# A helical minibinder against Mini-ribonuclease 3

The starting design is a 67-residue minibinder that lays two helices across a mostly helical face of Mini-ribonuclease 3.

Target: METNLIQLDELFHLENQDLRSYSPLTLAYIGDGIYELIIRTVLVRKGNCPVNQLHKKASSLVKAASQSAIMEVIEEKLTEEEHNIYRRGRNAHSPTMAKHATMADYRRATGFEALMGYLYLKGDYTRMLELVRMGIGEDRL

Starting design: NDDEEADEAFRRQKSKMYLILAILEQQIAALEESGASPEAIQQARQQYERQFDAYYQFLLRDAERRQ

Predicted starting complex, target first:
């Protein structure tokens, strides 16, 4: 898994950067795509429902409320490093937004996406997948 | 169905707005590091605040749609 991205750096002449220097919203931008790819991959590979049910199920798993629910399960299981990235993404919005209860799911979802983006760019795919698996549970897949 | 299409459109737009906000945030940091005038920095901060307000309103509309 981790070796797949070594060729990307070489082929596109990418330099190593301190991942902590990325904006948490840049990390979340990457994480949104990666998490969706993971979910689509798992659902397609299981192959046990009609196409329109597959699409509905994928949409349900990638929306903000579902990502927020993942964080409720995995937050206490994060390392200090992972938790710091999650908090940066969760708090990337202004303090005014933090006061509104209706925004809690969106904030936690942004934190989750930042964490996924971080782990992906770091190349820690095993940890990324473990966290997704823990947060979703077998019954939802 | 229409709810699934709206959810996909929302996520696509949210992802773009993440990047817009990140770009504006970086522009402020670059101006501060280069020693730009207080006026240039203030204009960049105002642009960020306008964009953030648009993003917040975008989230509020989605929250209302889901009720």
């Amino acid at each position: 898994m981790e070796t797949n991205l070594i060729q990307l750096d070489e082929l596109f002449h990418l330099e190593n950067q301190d991942l902590r220097s990325y904006s948490p919203l840049t990390l979340a931008y990457i994480g949104d795509g990666i998490y969706e790819l993971i979910i689509r991959t798992v659902l397609v590979r299981k192959g046990n429902c009609p196409v329109n049910q597959l699409h509905k199920k994928a949409s349900s798993l990638v929306k903000a409320a579902s990502q927020s629910a993942i964080m409720e399960v995995i937050e206490e299981k994060l390392t200090e490093e992972e938790h710091n990235i999650y908090r940066r993404g969760r708090n990337a919005h202004s303090p005014t937004m933090a006061k509104h209860a209706t925004m809690a799911d969106y904030r936690r979802a942004t934190g989750f996406e930042a964490l996924m983006g971080y782990l992906y760019l770091k190349g820690d795919y095993t940890r990324m997948l473990e966290l997704v698996r823990m947060g979703i549970g077998e019954d939802r897949l | 169905n229409d709810d699934e299409e709206a959810d996909e459109a929302f996520r696509r737009q949210k992802s773009k707005m993440y990047l817009i906000l990140a770009i504006l945030e970086q522009q402020i940091a670059a101006l501060e590091e280069s020693g730009a005038s207080p006026e240039a920095i203030q204009q960049a901060r105002q642009q960020y605040e306008r964009q953030f307000d648009a993003y917040y309103q975008f989230l509020l509309r989605d929250a209302e749609r889901r009720q």

In the binder's first helix, R11 and K14 meet the target's acidic D32, E36 and E113, while Y18 rests beside target Y29. The second helix covers target H93, M97, M103 and Y106. All structures and binding effects here are computed and await experimental confirmation. Each mutant is built from, and compared with, the best design so far, called the incumbent.

## F10→L, R11→L and Y56→Q

Binder F10 touches target Y106, R11 pairs with target D32 and E36, and Y56 contacts target M97, H100 and M103. Under these substitutions, predicted affinity falls sharply. No reliable pose emerges; lost charge pairing may contribute, but the three effects cannot be separated.

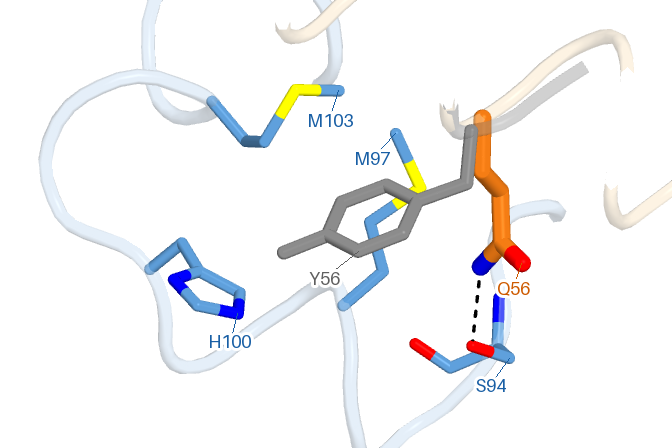
Y56→Q near target S94, M97, H100 and M103, with the old side chain gray, the new orange and target residues blue. Dashes in these pictures mark polar contacts in a single prediction; a bond that most other predictions lack is treated as absent in the text.

## F10→I, A22→I and E25→R

Along the first helix, F10 meets target Y106, A22 grazes target S23, L25 and T26, and E25 hydrogen-bonds to that serine. Modelled binding after these substitutions is much weaker. The binder's placement becomes uncertain, leaving the cause unresolved.

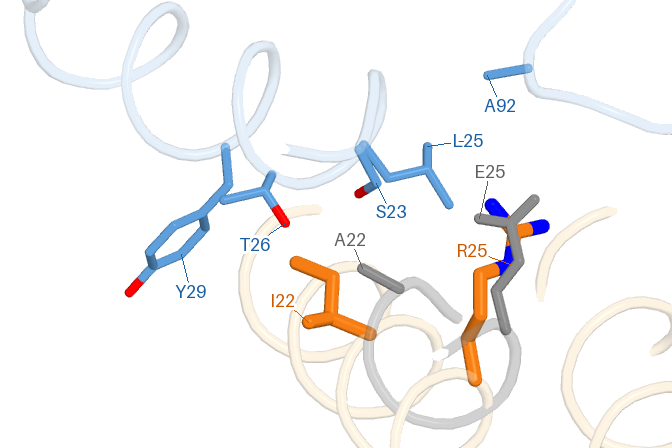
A22→I and E25→R near target S23, L25 and T26.

## Y18→F

Binder Y18 nestles among target L25, A28, Y29 and T110, hydrogen-bonding to T110 and E113. Compared with the incumbent, phenylalanine produces far looser predicted binding. The ring keeps most of its neighbours but loses Y29 and both hydrogen bonds, suggesting that the hydroxyl anchors it.

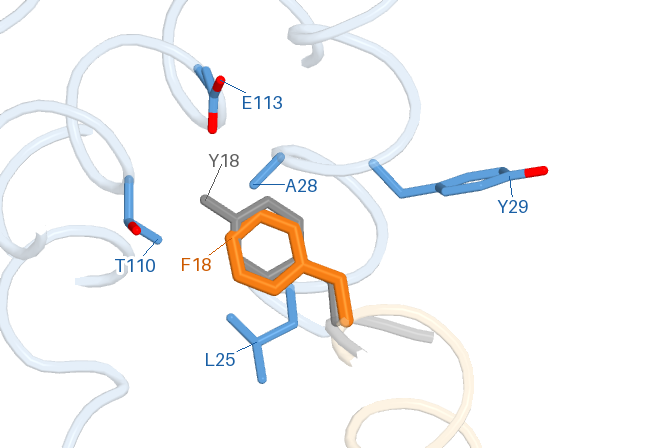
Y18→F near target Y29, T110 and E113.

## Y18→W

Tryptophan puts a larger ring in place of the tyrosine bonded to target T110 and E113. Swapping it in is expected to leave a much weaker binder. No dependable pose results; plausibly, extra bulk cannot replace a well-placed hydroxyl.

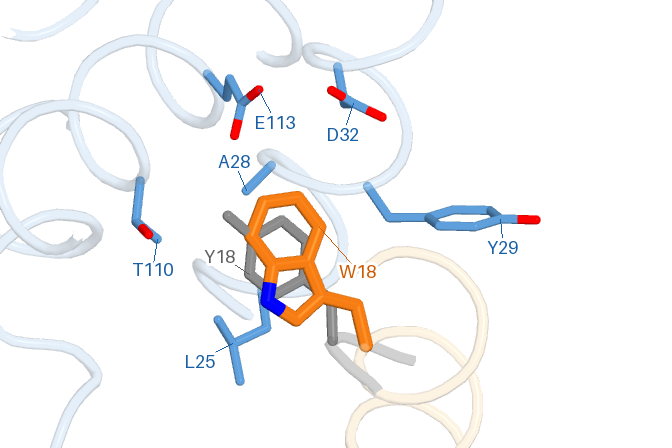
Y18→W near target L25, T110 and E113.

## S34→A

Binder S34, in the first helix, has no lasting target contact. All told, the alanine mutant is predicted to bind no differently, and serine stays. Alanine also sits clear of the target, which probably explains the tie, although binder R11 loses its salt bridge to target D32.

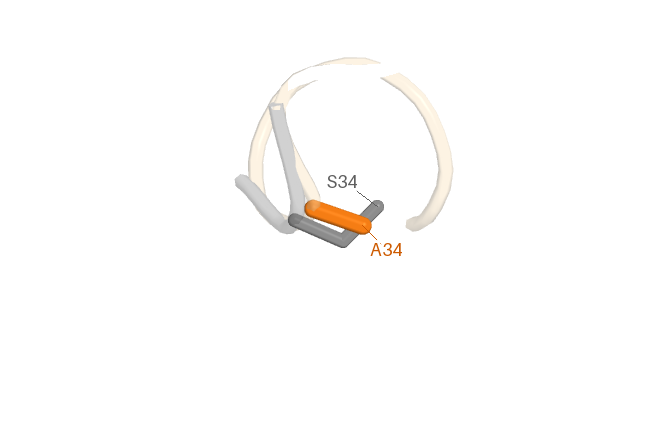
S34→A, with no target residue close enough to draw.

## L59→Y

Binder L59 lies against target M97, M103 and Y106. Against the incumbent, tyrosine likely loses heavily on modelled binding. It retains only Y106, and the pose shifts, separating binder F10 from that residue. The site appears to suit a compact hydrophobic side chain.

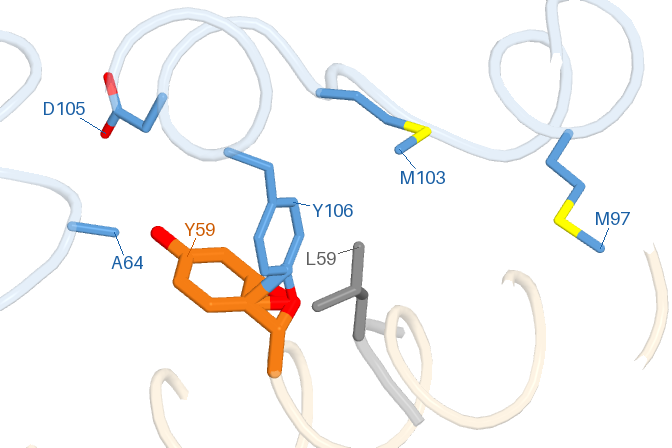
L59→Y near target M97, M103 and Y106.

## A63→Y

Late in the second helix, A63 hydrogen-bonds through its backbone to target Y106. Under A63→Y, predicted affinity goes up, and this mutant becomes the incumbent. Tyrosine preserves the bond and settles against target T102 and Y106, probably covering surface that alanine cannot reach.

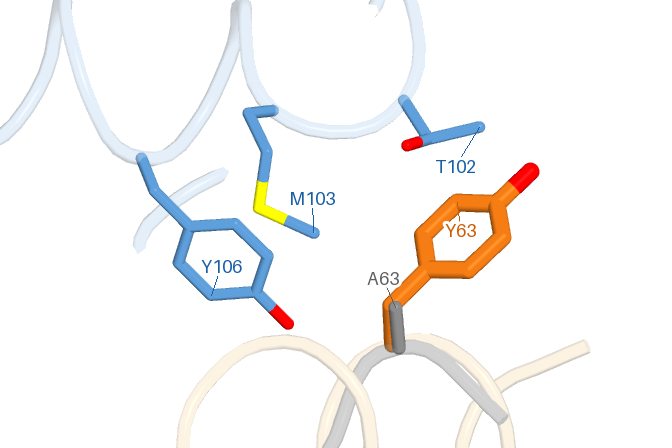
A63→Y near target T102, M103 and Y106.

## K14→R

Binder K14 forms a salt bridge with target E113. Computed binding after K14→R is stronger, and the substitution is carried forward. Arginine engages both target D32 and E113, presumably because its broad guanidinium group can span the two carboxylates.

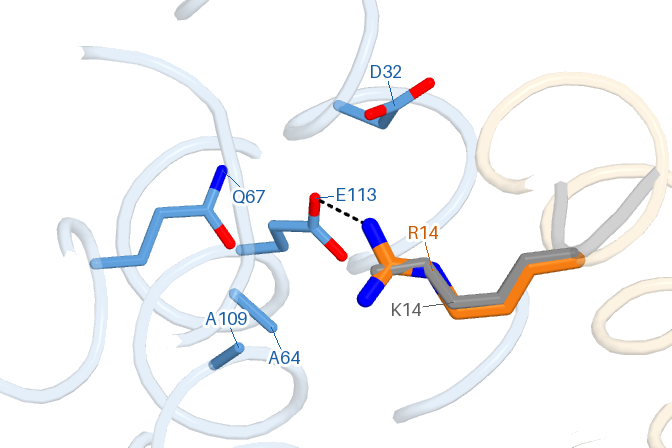
K14→R near target D32 and E113.

## L21→R, F52→H and Y55→Q

Binder L21 touches target L25, F52 covers target H93, S94 and M97, and Y55 hydrogen-bonds to that histidine. Relative to the incumbent, these substitutions produce far looser predicted binding. No trustworthy pose remains. Reduced hydrophobic packing is a possible cause, though no single substitution is isolated.

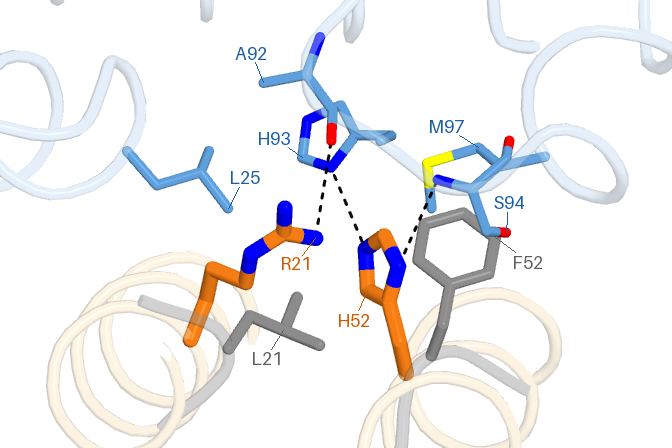
F52→H and L21→R near target L25, H93 and M97.

## S15→R

Binder S15 touches target Y29 and hydrogen-bonds to target D32. Swapping in arginine is expected to leave an equally good binder, so the incumbent stands. Arginine contacts both and forms a salt bridge with D32, but binder Y18 loses contact with target Y29, perhaps offsetting the gain.

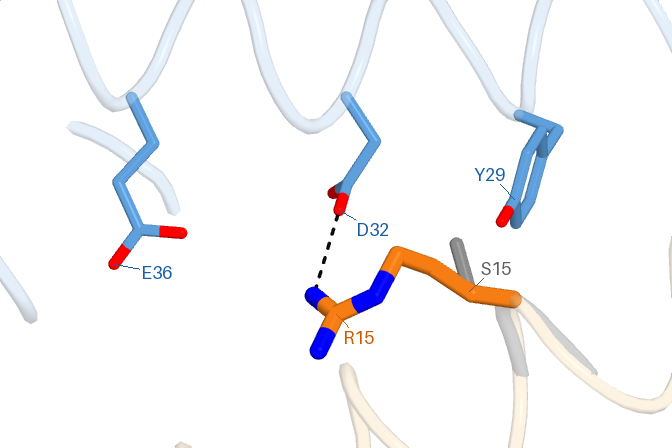
S15→R near target Y29, D32 and E36.

## Y56→E

Binder Y56 rests on target M97, H100 and M103. Overall, the glutamate mutant is predicted to bind about as well, and is not adopted. Glutamate keeps only M97, while binder Y63 picks up target M103, possibly compensating for the missing ring.

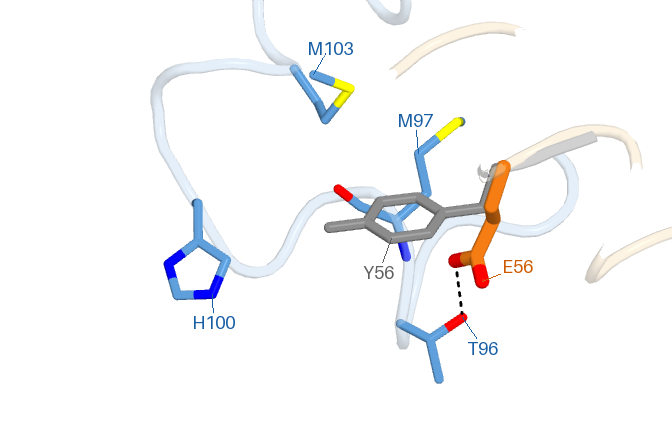
Y56→E near target M97, H100 and M103.

## R14→M

Binder R14 bridges target D32 and E113. Against the incumbent, methionine likely loses by a wide margin in computed binding. It merely brushes E113. Together with the lysine comparison, this suggests that the position needs positive charge and that length alone is insufficient.

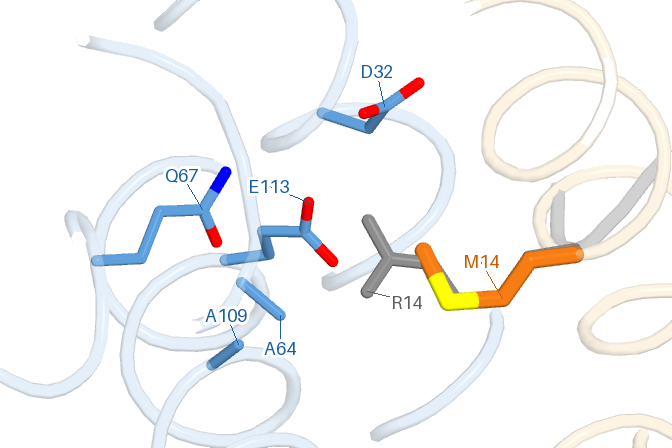
R14→M near target D32 and E113.

## S15→H, Y18→W and L21→W

Binder S15 bonds to target D32, Y18 bonds to target T110 and E113, and L21 touches target L25. Under these substitutions, predicted affinity drops steeply. H15 keeps the D32 bond and W21 reaches target H93, but W18 makes neither of tyrosine's hydrogen bonds. That loss is a plausible cause, given the result for Y18→W alone.

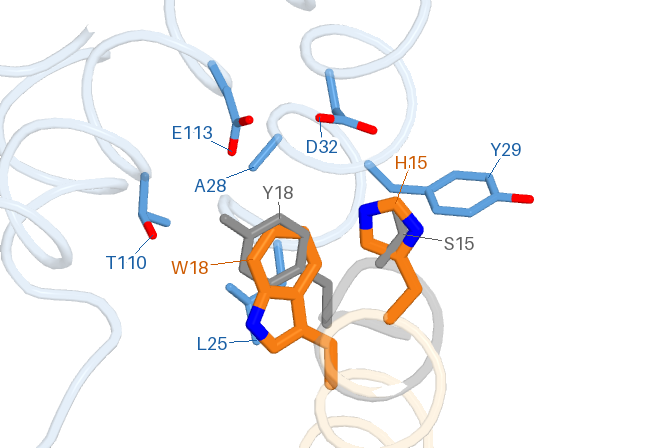
Y18→W and S15→H near target Y29, D32, T110 and E113.

## S15→R, F52→W and R66→Q

Binder S15 meets target Y29 and D32, F52 covers target H93, S94 and M97, and R66 lies near the like-charged target K63. Modelled binding after these substitutions is stronger, and all three enter the incumbent.

R15 forms a salt bridge with target D32, W52 spreads over target L25, A92 and H93, and Q66 hydrogen-bonds to target K63. Elsewhere, binder D7 pairs with target K63, binder E8 bonds to target H55, and binder E49 bonds to target H93 as binder Y55 releases it. Broader packing and relieved repulsion may both help. S15→R alone ties, and the gain cannot be assigned to one substitution.

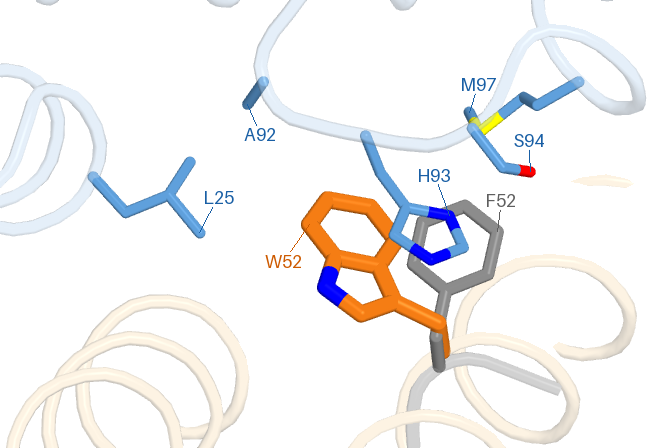
F52→W near target L25, A92 and H93.

## Y18→F, E25→Y and Y63→R

Binder Y18 bonds to target T110 and E113, E25 now skims target S23, and Y63 lies against target T102 and Y106. Compared with the incumbent, these substitutions produce looser predicted binding. F18 lacks the hydroxyl's bonds, Y25 finds no stable partner, and R63 trades packing for hydrogen bonds to target T102. The missing hydroxyl is again a reasonable suspect, though the decline is milder than for Y18→F alone in the starting design.

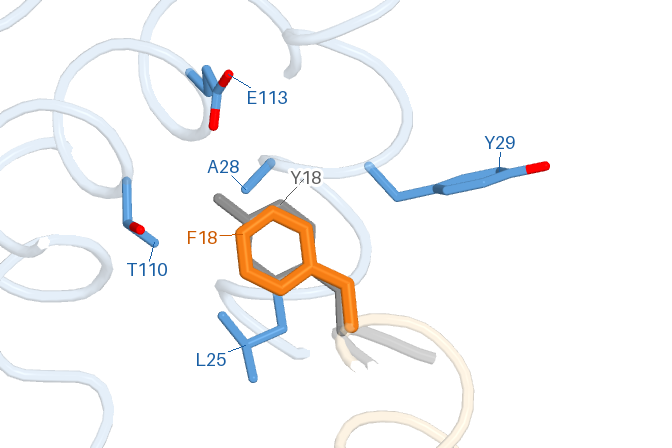
Y18→F near target L25, T110 and E113.

## Y63→L

Binder Y63 leans on target T102 and Y106. Swapping in leucine is expected to leave a comparable binder, and tyrosine stays. Leucine retains the T102 contact and the backbone bond to Y106, so an aromatic ring seems optional here.

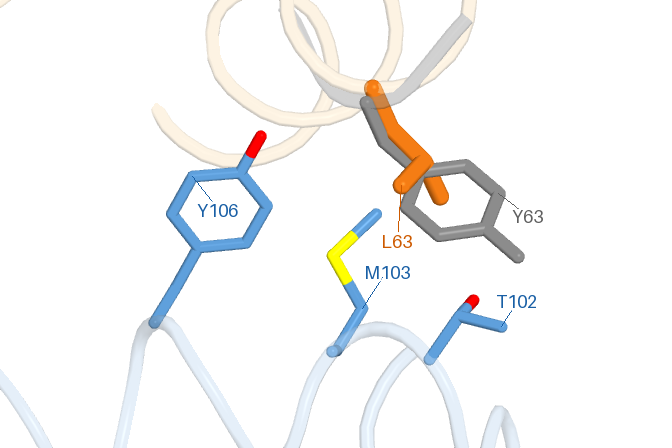
Y63→L near target T102, M103 and Y106.

## R15→V, E49→T and D62→V

Binder R15 pairs with target D32, while E49 and D62 hydrogen-bond to target H93 and Y106, respectively. All told, this mutant is predicted to bind much more weakly. All these polar links disappear, and binder R14 also loses its bridge to target D32. The shorter or nonpolar replacements probably cannot sustain the network, though their individual costs are unknown.

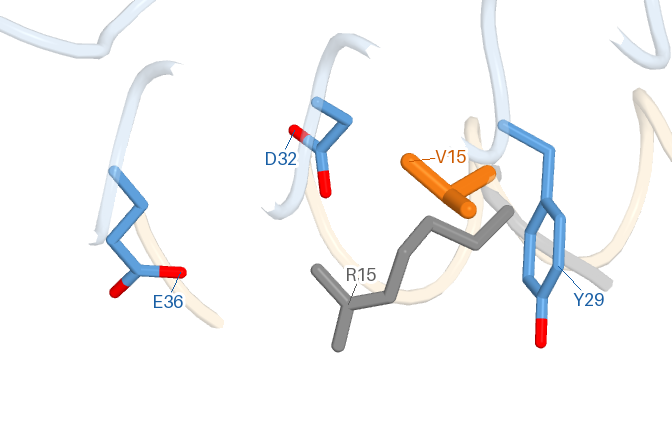
R15→V near target Y29, D32 and E36.

## E25→S

Binder E25 makes only glancing contact with target S23. Against the incumbent, serine likely ties on predicted binding and is not kept. It has no persistent partner, suggesting a peripheral position; elsewhere, binder Y56 gains contact with target H93.

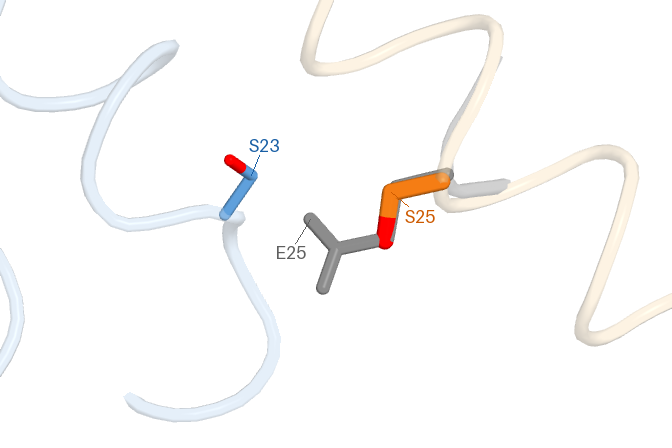
E25→S near target S23.

## What the target wants from a binder

The best design carries K14→R, S15→R, F52→W, A63→Y and R66→Q. Its interface is confidently modelled, and its predicted binding is far better than the starting design's.

Final design: NDDEEADEAFRRQRRKMYLILAILEQQIAALEESGASPEAIQQARQQYERQWDAYYQFLLRDYERQQ

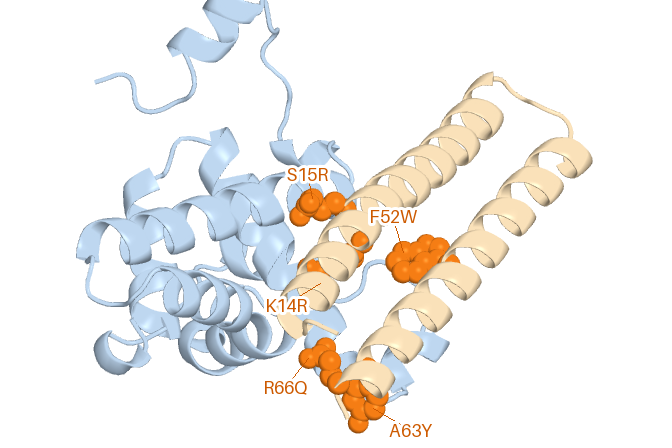
The final complex, with the target pale blue, the binder pale orange and substituted side chains as orange spheres.

On the binder's first helix, the predictions favor tyrosine at 18, whose hydroxyl reaches target T110 and E113, and arginine at 14, spanning target D32 and E113. On the second, they favor leucine at 59 against target M103 and Y106, and a substantial packing side chain, tyrosine or leucine, at 63. Binder R15, W52 and Q66 are favored as a set, while positions 25, 34 and 56 tolerate the single substitutions tried.

The predictions argue against removing the charge at 14, putting phenylalanine or tryptophan at 18, or enlarging 59 to tyrosine. More tentatively, because the evidence comes from combined substitutions, they favor preserving the packing of binder F10 and L21 and the polar side chains of binder R11, E49 and D62.